A minibinder against Chlamydia O6-methylguanine-DNA methyltransferase

The problem at this site is to cover a surface that is partly greasy and partly polar. On O6-methylguanine-DNA methyltransferase from Chlamydia, a set of strands and loops places hydrophobic side chains beside polar and charged ones. A helical binder has to bury the former without stripping water from the latter and leaving them unpaired.

The target sequence, which may be one domain of the protein: MAEKFFVVSPTSKNCLAQACSQGLAINRTPPIQIIVHFRGDSIFHSRLSPAPVFTCLFLGPGAHKAMEGLVRWCEAYANKMPPKLSFLDLSSFKEKRLAIPQEIRQIPFGTRHTCEEIAERTKTHTEEVLIACQENPLSLLIPCHRVLSIHDYPGGEKLYKALTAFEELS

The starting minibinder, 86 residues long: SRKELTYVLVFNIFNALVEAIRVGDKEMQKQVLKNAFDDLEELFKMGLITKKQFEEIKKVLEEFEKKEITIEEGEKLKKKVLKLFQ

Predicted complex (target, then binder):
Amino acid sequence: MAEKFFVVSPTSKNCLAQACSQGLAINRTPPIQIIVHFRGDSIFHSRLSPAPVFTCLFLGPGAHKAMEGLVRWCEAYANKMPPKLSFLDLSSFKEKRLAIPQEIRQIPFGTRHTCEEIAERTKTHTEEVLIACQENPLSLLIPCHRVLSIHDYPGGEKLYKALTAFEELS
Amino acid sequence: SRKELTYVLVFNIFNALVEAIRVGDKEMQKQVLKNAFDDLEELFKMGLITKKQFEEIKKVLEEFEKKEITIEEGEKLKKKVLKLFQ
């Protein structure tokens, strides 16, 4: 069965008609909404919120290619096969070399790495990795849930459990 | 089901309103609010909500229109509306 998700844009007048025409097949997992903020042809911020079904909300006009890429990424994520996402703006991370988010973005769906492992690979300290993950400005898109424990995840236990259950993280 | 679809649509309308407040962009807030009123009308025309639900949700949208709403107030109003569908 094809999995679907809903895209909501405050600039689109056809969101309701499109949702209705797609019918009632709705992907209930993960039960989160990703809220994405564009700046030109890049995504510079994302947040997660609990939701009844997997949905994506984006705010601000983005380049057509970036918006289409996000939609395709979300569809692929819902099918547990997310591709690489090349239009992220990492400048909101405080770590200036951006080594940590670049390493974390490479962690495949359904796998874990420790903060210690990331620190070793990036030639940084474990505390720096932990801080970068806890202050992650690009939730889900930089997959810090594949690094942090439930106790360290800044989005809360409900979101953490939703993501880790969906990805079957051990 | 049509009930699940309606719930998701209403959820998205109000989550967009709250997120527009979080961004702090006044023009975006105005556009999202206008889209919310248009979407509410369409939900009623399509028979997805009752007249009673339409009037209740409209009152909540008017709260967003009348004053500066904090994120916390917006979340509270969103929860109030979503309870109409439980």
């Amino acid at each position: 069965m094809a999995e679907k998700f809903f895209v909501v844009s405050p600039t689109s007048k056809n969101c309701l008609a499109q949702a209705c025409s797609q019918g009632l097949a709705i992907n209930r997992t993960p039960p989160i909404q990703i809220i994405v903020h564009f700046r030109g042809d890049s995504i510079f911020h994302s947040r997660l919120s609990p939701a009844p079904v997997f949905t994506c909300l984006f705010l601000g006009p983005g380049a057509h290619k970036a918006m289409e890429g996000l939609v395709r990424w979300c569809e692929a994520y819902a099918n547990k096969m997310p591709p690489k996402l090349s239009f992220l703006d990492l400048s909101s991370f405080k770590e200036k070399r951006l080594a940590i988010p670049q390493e974390i973005r490479q962690i495949p769906f359904g796998t874990r790495h420790t903060c210690e492992e990331i620190a070793e690979r990036t030639k940084t300290h474990t505390e720096e990795v932990l801080i970068a993950c806890q202050e992650n400005p690009l939730s889900l898109l930089i997959p810090c849930h594949r690094v942090l424990s439930i106790h360290d995840y800044p989005g809360g236990e409900k979101l953490y459990k939703a993501l880790t259950a969906f990805e079957e993280l051990s | 089901s049509r009930k699940e679809l309606t719930y998701v649509l209403v959820f998205n309308i109000f989550n967009a309103l709250v997120e527009a407040i979080r961004v702090g962009d006044k023009e975006m807030q105005k556009q999202v609010l206008k889209n919310a009123f248009d979407d509410l009308e369409e939900l009623f025309k399509m028979g997805l909500i009752t007249k009673k639900q339409f009037e209740e949700i409209k009152k909540v949208l008017e709260e967003f229109e009348k004053k500066e709403i904090t994120i916390e107030e917006g979340e509270k109003l969103k929860k109030k509306v979503l309870k109409l569908f439980q």

All structures and binding effects here come from computation, not measurement. Each variant carries changes to the baseline, the best binder so far.

Asn12Gln lengthens a residue on the binder's first helix that rests against target Val8 and hydrogen-bonds to target Gln33. In the computational screen, the change is predicted to strengthen binding. Gln12 keeps both contacts, reaches target Thr55 and adds a hydrogen bond to the backbone of target Cys56. The extra methylene probably brings the amide within reach of the strand, outweighing losses elsewhere that include a salt bridge from binder Glu4 to target Arg28. Gln12 joins the baseline.

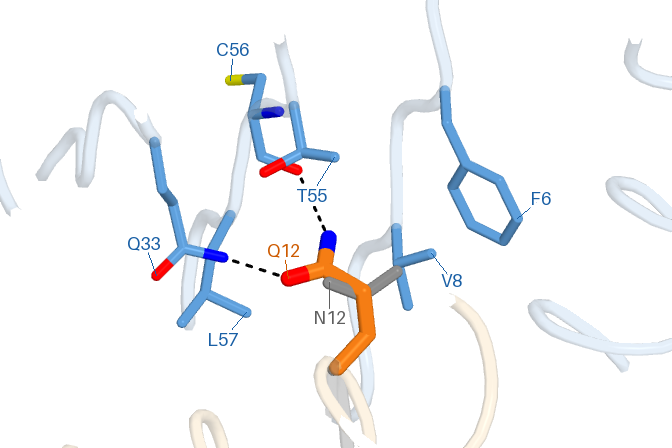
Asn12Gln, with the old side chain in gray, the new one in orange, and target residues including Gln33, Thr55 and Cys56 in blue. Each close-up shows one of several predicted models, with close polar atoms joined by dashes; some don't hold up in repeat predictions, and the text doesn't count them.

Glu4Met removes a charge near the start of the first helix, where the glutamate only grazes target Ile26. The variant behaves in the model as a compromised binder. Met4 merely brushes target Ile26 and Arg28, although binder Met46 gains contact with target Ala17. The methionine seems to find too little to bury in exchange for the lost charge.

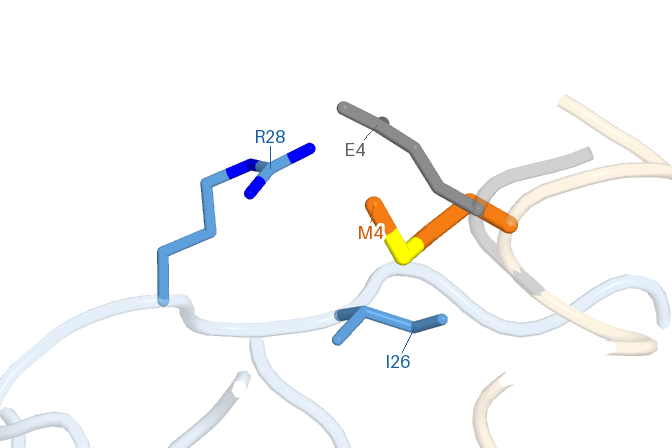
Glu4Met beside target Ile26 and Arg28.

Glu19Tyr replaces a first-helix residue that lies against target Ile35 and Leu59, hydrogen-bonds to target His37 and forms a salt bridge with target Arg47. As I read the prediction, this is a large loss for binding. No reliable bound structure emerges. A bulky, neutral ring presumably cannot stand in for a carboxylate that serves both polar partners.

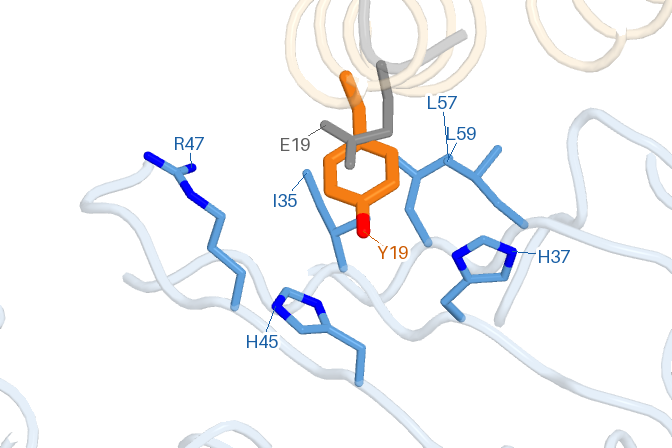
Glu19Tyr among target Ile35, His37, Arg47 and Leu59.

Met28Leu/Leu40Ile alters the second helix, where Met28 leans on target Leu59 and Leu40 has no lasting contact with the target. The variant is predicted to bind less avidly than the baseline. Leu28 only skims target Leu59 and Gly60, while binder Glu4 regains its salt bridge and binder Asn35 bonds to the backbone of target Thr11. Leucine may lack methionine's reach, but Ile40 could also contribute to the loss.

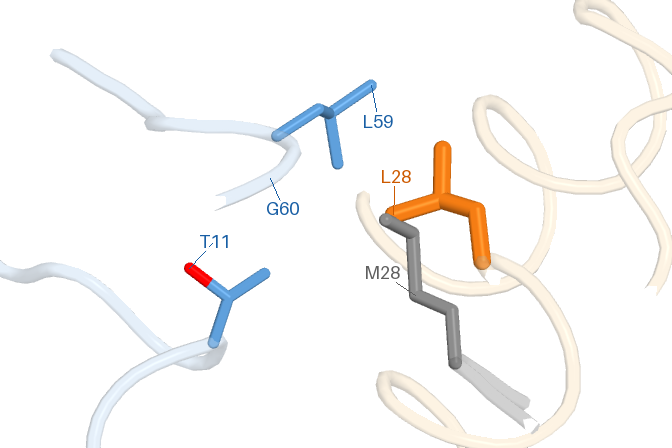
Met28Leu with target Thr11, Leu59 and Gly60.

Glu4Phe/Leu9Phe/Phe11Asn redistributes aromatic rings along the first helix. In the baseline, Glu4 grazes target Ile26, Leu9 meets target Leu16, and Phe11 covers Ala51 and Pro52 in a target loop. The screen predicts much weaker binding. The model cannot place this binder with confidence. Losing the ring over the proline is a plausible cause, though either new phenylalanine could share the blame.

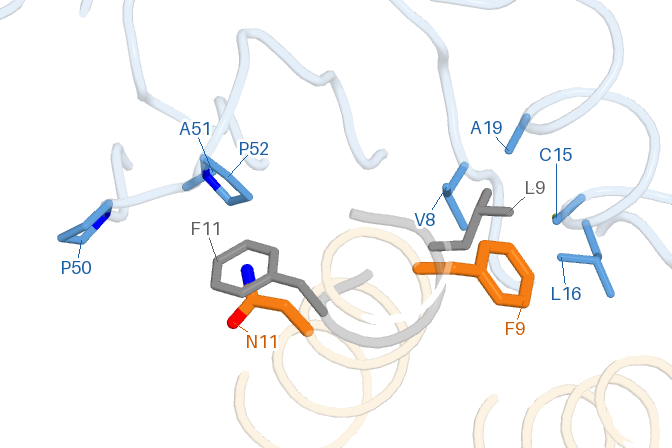
Leu9Phe and Phe11Asn near target Leu16, Ala51 and Pro52.

Gln12Val removes the side chain that contacts target Val8 and Thr55 and hydrogen-bonds to target Gln33 and the Cys56 backbone. The modelled variant behaves as a poorer binder. Val12 touches target Pro10 and Thr55 but makes neither hydrogen bond, and binder Glu19 slips off target Leu59. Hydrophobic contact alone appears to be an inadequate substitute for the long amide.

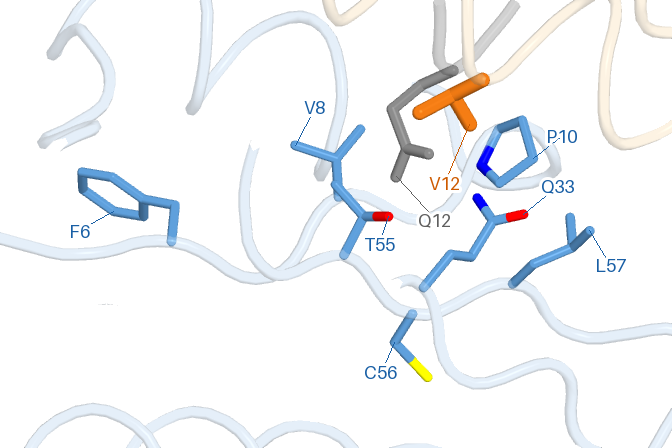
Gln12Val with target Pro10, Gln33, Thr55 and Cys56.

Leu5Tyr/Gln12Tyr/Ala16Leu enlarges that same glutamine along with Leu5, which has no steady partner, and Ala16, which lightly touches target Leu57 and Leu59. I take the computed result as a heavy loss for binding. There is no dependable complex to inspect. Added bulk at positions 12 and 16 may hold the helix away from the strands, but the changes are not tested separately.

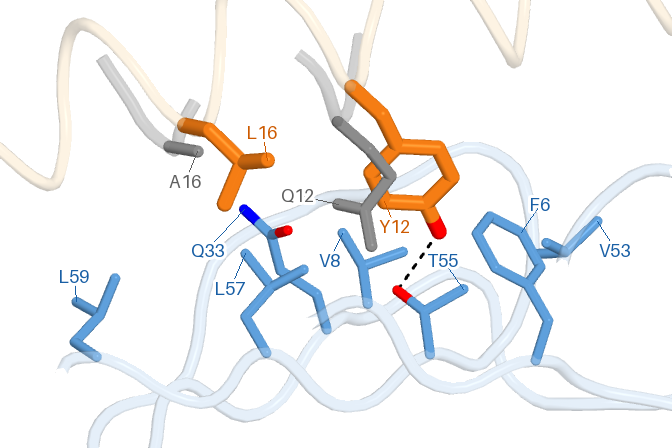
Gln12Tyr and Ala16Leu with target Gln33, Thr55, Leu57 and Leu59.

Glu4Asn/Asn15Tyr changes the glutamate near target Ile26 and a first-helix asparagine that hydrogen-bonds to target Gln33. The variant is expected to bind far less avidly than the baseline. Its position on the target is unresolved, so I can only suspect that tyrosine is too large for the space beside Gln33.

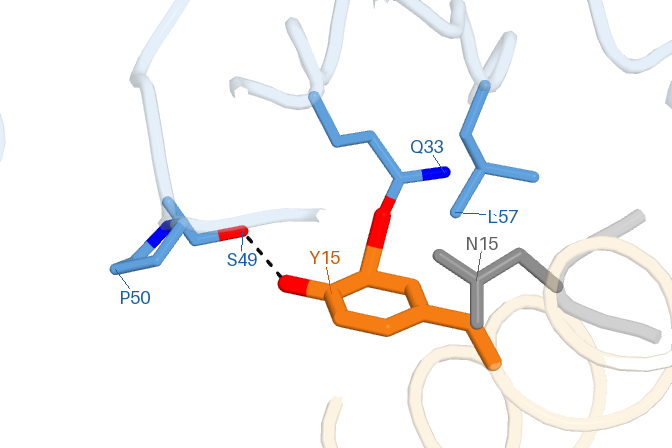
Asn15Tyr near target Gln33, Ser49, Pro50 and Leu57.

Leu9Met/Asn15Phe again replaces the asparagine bonded to target Gln33, now together with the leucine that meets target Leu16. In the screen, the pair is predicted to weaken binding sharply. Again no trustworthy structure results. Aromatic rings at position 15 have now fared badly with different companion changes, which suggests crowding there without proving it.

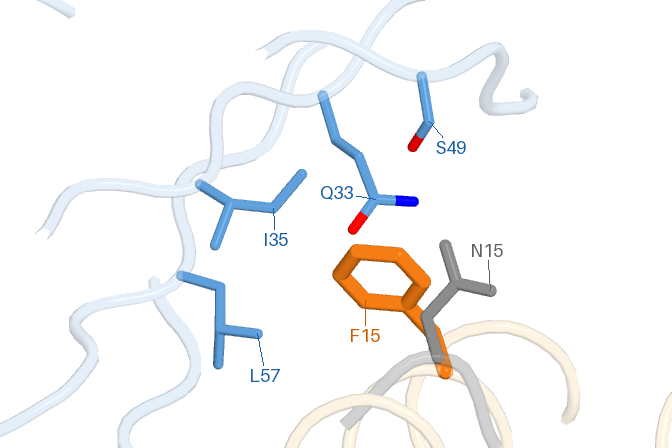
Asn15Phe near target Gln33, Ile35, Ser49 and Leu57.

Asn15Glu/Leu48Phe swaps the same asparagine for an acid and changes a binder loop leucine that has no stable target contact. In the calculation, the variant behaves as an improved binder. Glu15 both hydrogen-bonds to target Gln33 and lies against it, while Phe48 reaches target Cys20. Either added contact could explain the gain, which comes even though binder Gln12 loses its hydrogen bonds to target Gln33 and Cys56. Both changes enter the baseline.

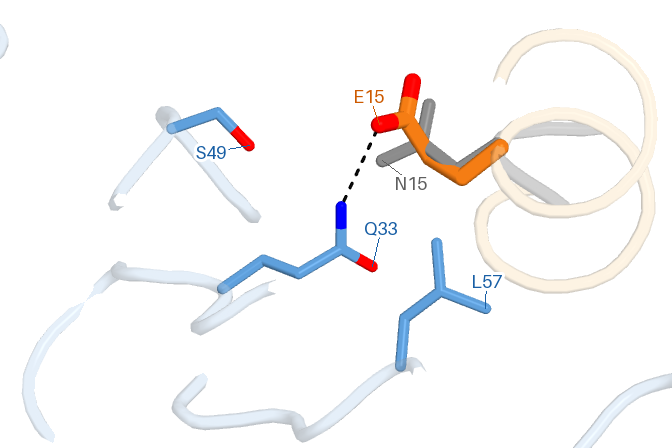
Asn15Glu with target Gln33, Ser49 and Leu57.

Glu15Ser/Asp39Lys/Glu42Gln removes three acids. Glu15 is paired with target Gln33, while on the second helix Asp39 touches target Leu16 and Glu42 has no regular partner. The way I see it, this is a predicted gain for binding. Ser15 keeps the hydrogen bond, Lys39 forms a salt bridge with target Glu3 and lies along target Phe5, and Gln42 stays free. Binder Val8 also picks up target Val7, and binder Phe11 picks up target Gln33. The small serine may let the helix settle while lysine supplies a complementary charge, though their contributions cannot be separated. All three changes are carried forward.

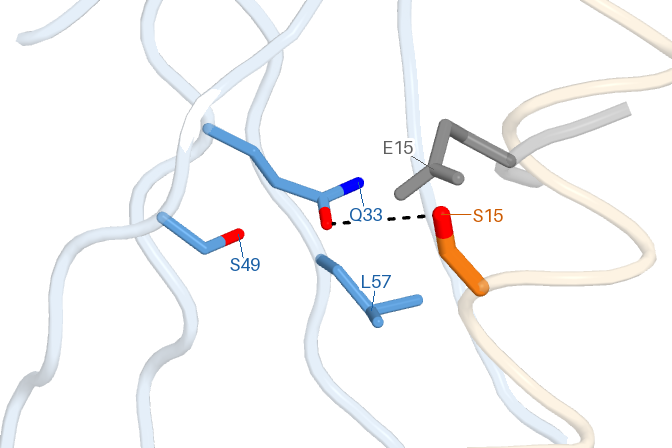
Glu15Ser with target Gln33, Ser49 and Leu57.

Arg22Trp replaces a first-helix arginine that rests against target Arg47 despite their shared positive charge. The variant is predicted to bind less tightly than the baseline. Trp22 hardly reaches Arg47, although binder Phe48 recovers a contact with target Cys20 that had lapsed. The packing of the arginine may be worth more than the repulsion costs.

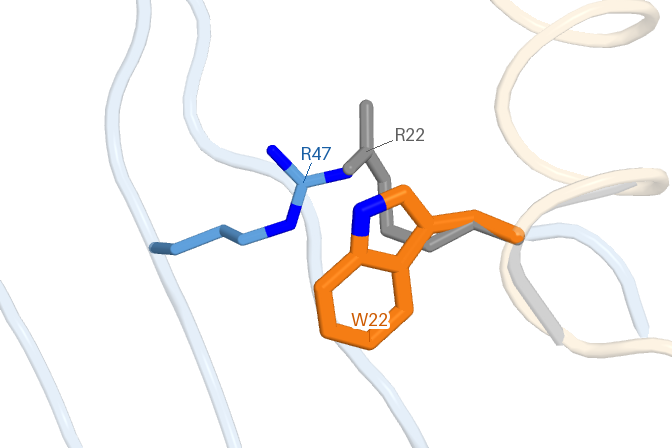
Arg22Trp beside target Arg47, with the old binder laid onto the new pose.

Gln12Asn/Ser15Met/Lys39Phe changes three polar contacts. In the current baseline, Gln12 touches target Phe5 and Thr55 and hydrogen-bonds to target Gln33 and the backbones of Phe6 and Cys56. Ser15 also bonds to Gln33, and Lys39 engages target Glu3 and Phe5. The screen predicts weaker binding. The binder shifts, with Asn12 keeping only its bond to Gln33, Met15 touching that residue without a hydrogen bond, and Phe39 moving to target Leu16. Losing the backbone bonds and the salt bridge together probably accounts for the decline.

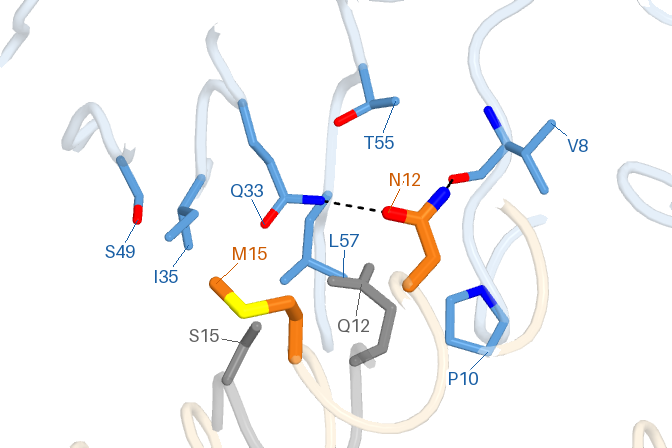
Gln12Asn and Ser15Met with target Val8, Gln33, Thr55 and Leu57.

Glu19Asp/Arg22Lys preserves both charges beside target Arg47. Arg22 lies against that residue, while Glu19 pairs with it and also contacts target His37, Ile35 and Leu59. The variant is modelled as a severely compromised binder. It yields no convincing bound arrangement. Together with Glu19Tyr, this suggests that position 19 needs glutamate's length as well as its charge, although Lys22 may add to the damage.

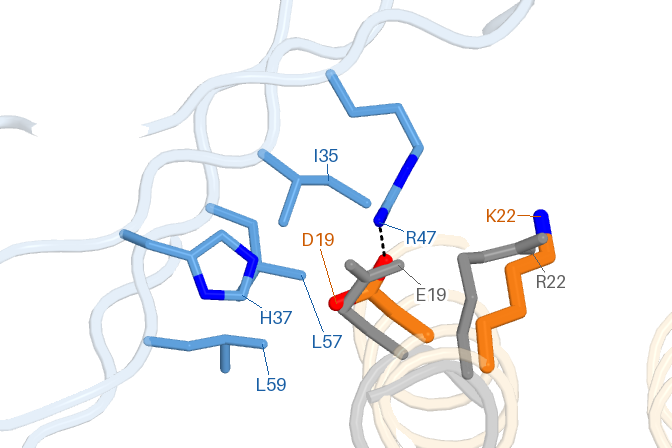
Glu19Asp and Arg22Lys with target Ile35, His37, Arg47 and Leu59.

Met28Glu/Gln31Arg/Lys39Asn reworks the second helix, where Met28 meets target Leu59, Gln31 grazes target Ala2, and Lys39 holds target Glu3 and Phe5. I read the prediction as a non-event for binding. Glu28 still lies against Leu59, Arg31 reaches target Thr11, and Asn39 makes only glancing contacts, while binder Met46 and Phe48 settle on target Cys20. The new packing may offset the lost salt bridge. The baseline stays as it is.

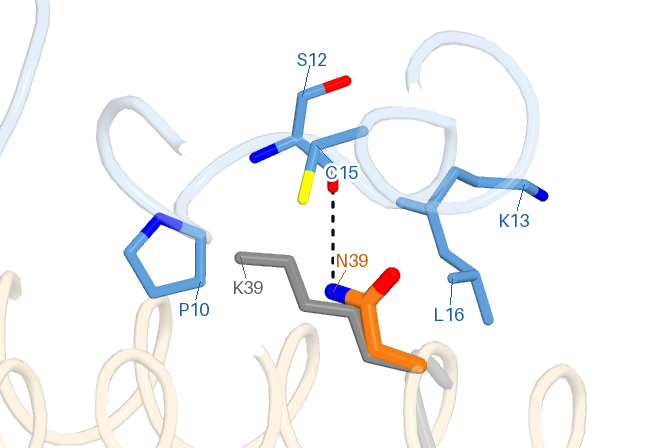
Lys39Asn near target Pro10, Ser12, Lys13, Cys15 and Leu16, with the old binder laid onto the new pose.

Val8Ile/Arg22Glu/Val32Lys changes binder Val8, which touches target Val7 and Val53, Arg22 beside target Arg47, and second-helix Val32, which touches target Glu3. The variant is expected to bind much less avidly than the baseline. Ile8 meets target Phe6, Ile26 and Val53, Glu22 forms a salt bridge with Arg47, and Lys32 bonds to the backbone of target Phe58. These favorable-looking contacts do not explain the result. One possible clue is that binder Glu19 loses its hydrogen bond to target His37.

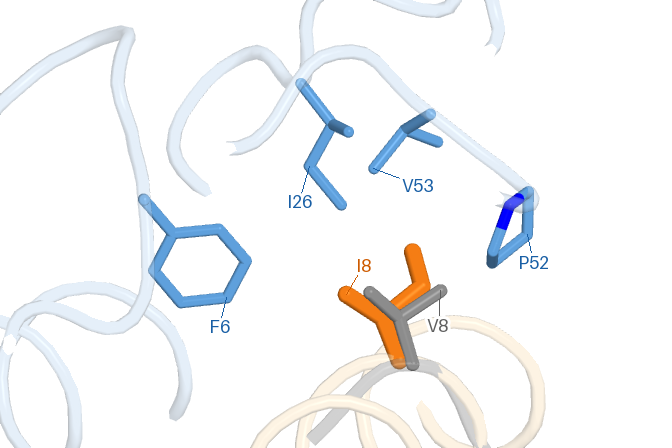
Val8Ile with target Phe6, Ile26, Pro52 and Val53, with the old binder laid onto the new pose.

The best design overall is Asn12Gln/Asn15Ser/Asp39Lys/Glu42Gln/Leu48Phe. It is predicted to bind far better than the starting minibinder, and its interface is modelled with confidence.

Its sequence: SRKELTYVLVFQIFSALVEAIRVGDKEMQKQVLKNAFDKLEQLFKMGFITKKQFEEIKKVLEEFEKKEITIEEGEKLKKKVLKLFQ

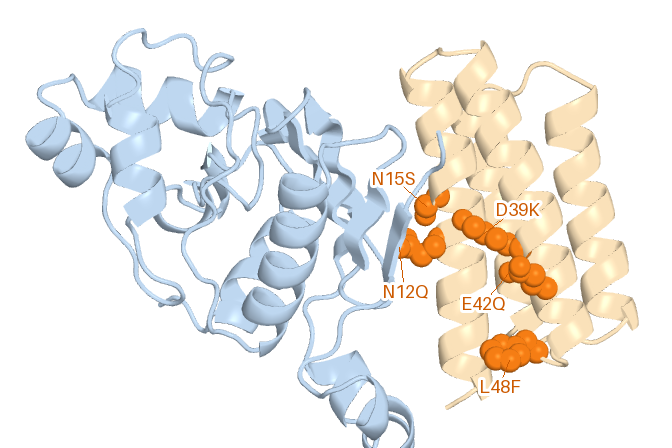
The final complex, with the target in pale blue, the binder in pale orange, and side chains that differ from the start as orange spheres.

The predictions favor a first helix that presents polar side chains of the proper length to the target's strands. Glutamine at binder position 12 reaches the target backbone and is the one improvement demonstrated in isolation. Glutamate at 19 serves target His37 and Arg47, and a hydrogen-bonding residue such as serine at 15 suits target Gln33. Hydrophobic contacts flank this polar center, with binder Tyr7 and Phe11 on target Pro52 and binder Val8 on target Val7 and Val53. Arginine is the preferred residue tried at 22, despite the like charge next to it.

The second helix appears more adaptable. The models favor a side chain at 28 long enough to reach target Leu59, and lysine at 39 fits target Glu3 and Phe5, though other contacts can apparently compensate for it. Gln42 and Phe48 make no steady target contact in the final model, so their value is uncertain. The predictions argue against shortening Gln12, replacing Glu19, or trading Glu4 or Arg22 for a hydrophobic residue. Less directly, from combined changes, they also argue against aromatic rings at 12 or 15, and against adding a salt bridge at the expense of the contacts around Glu19.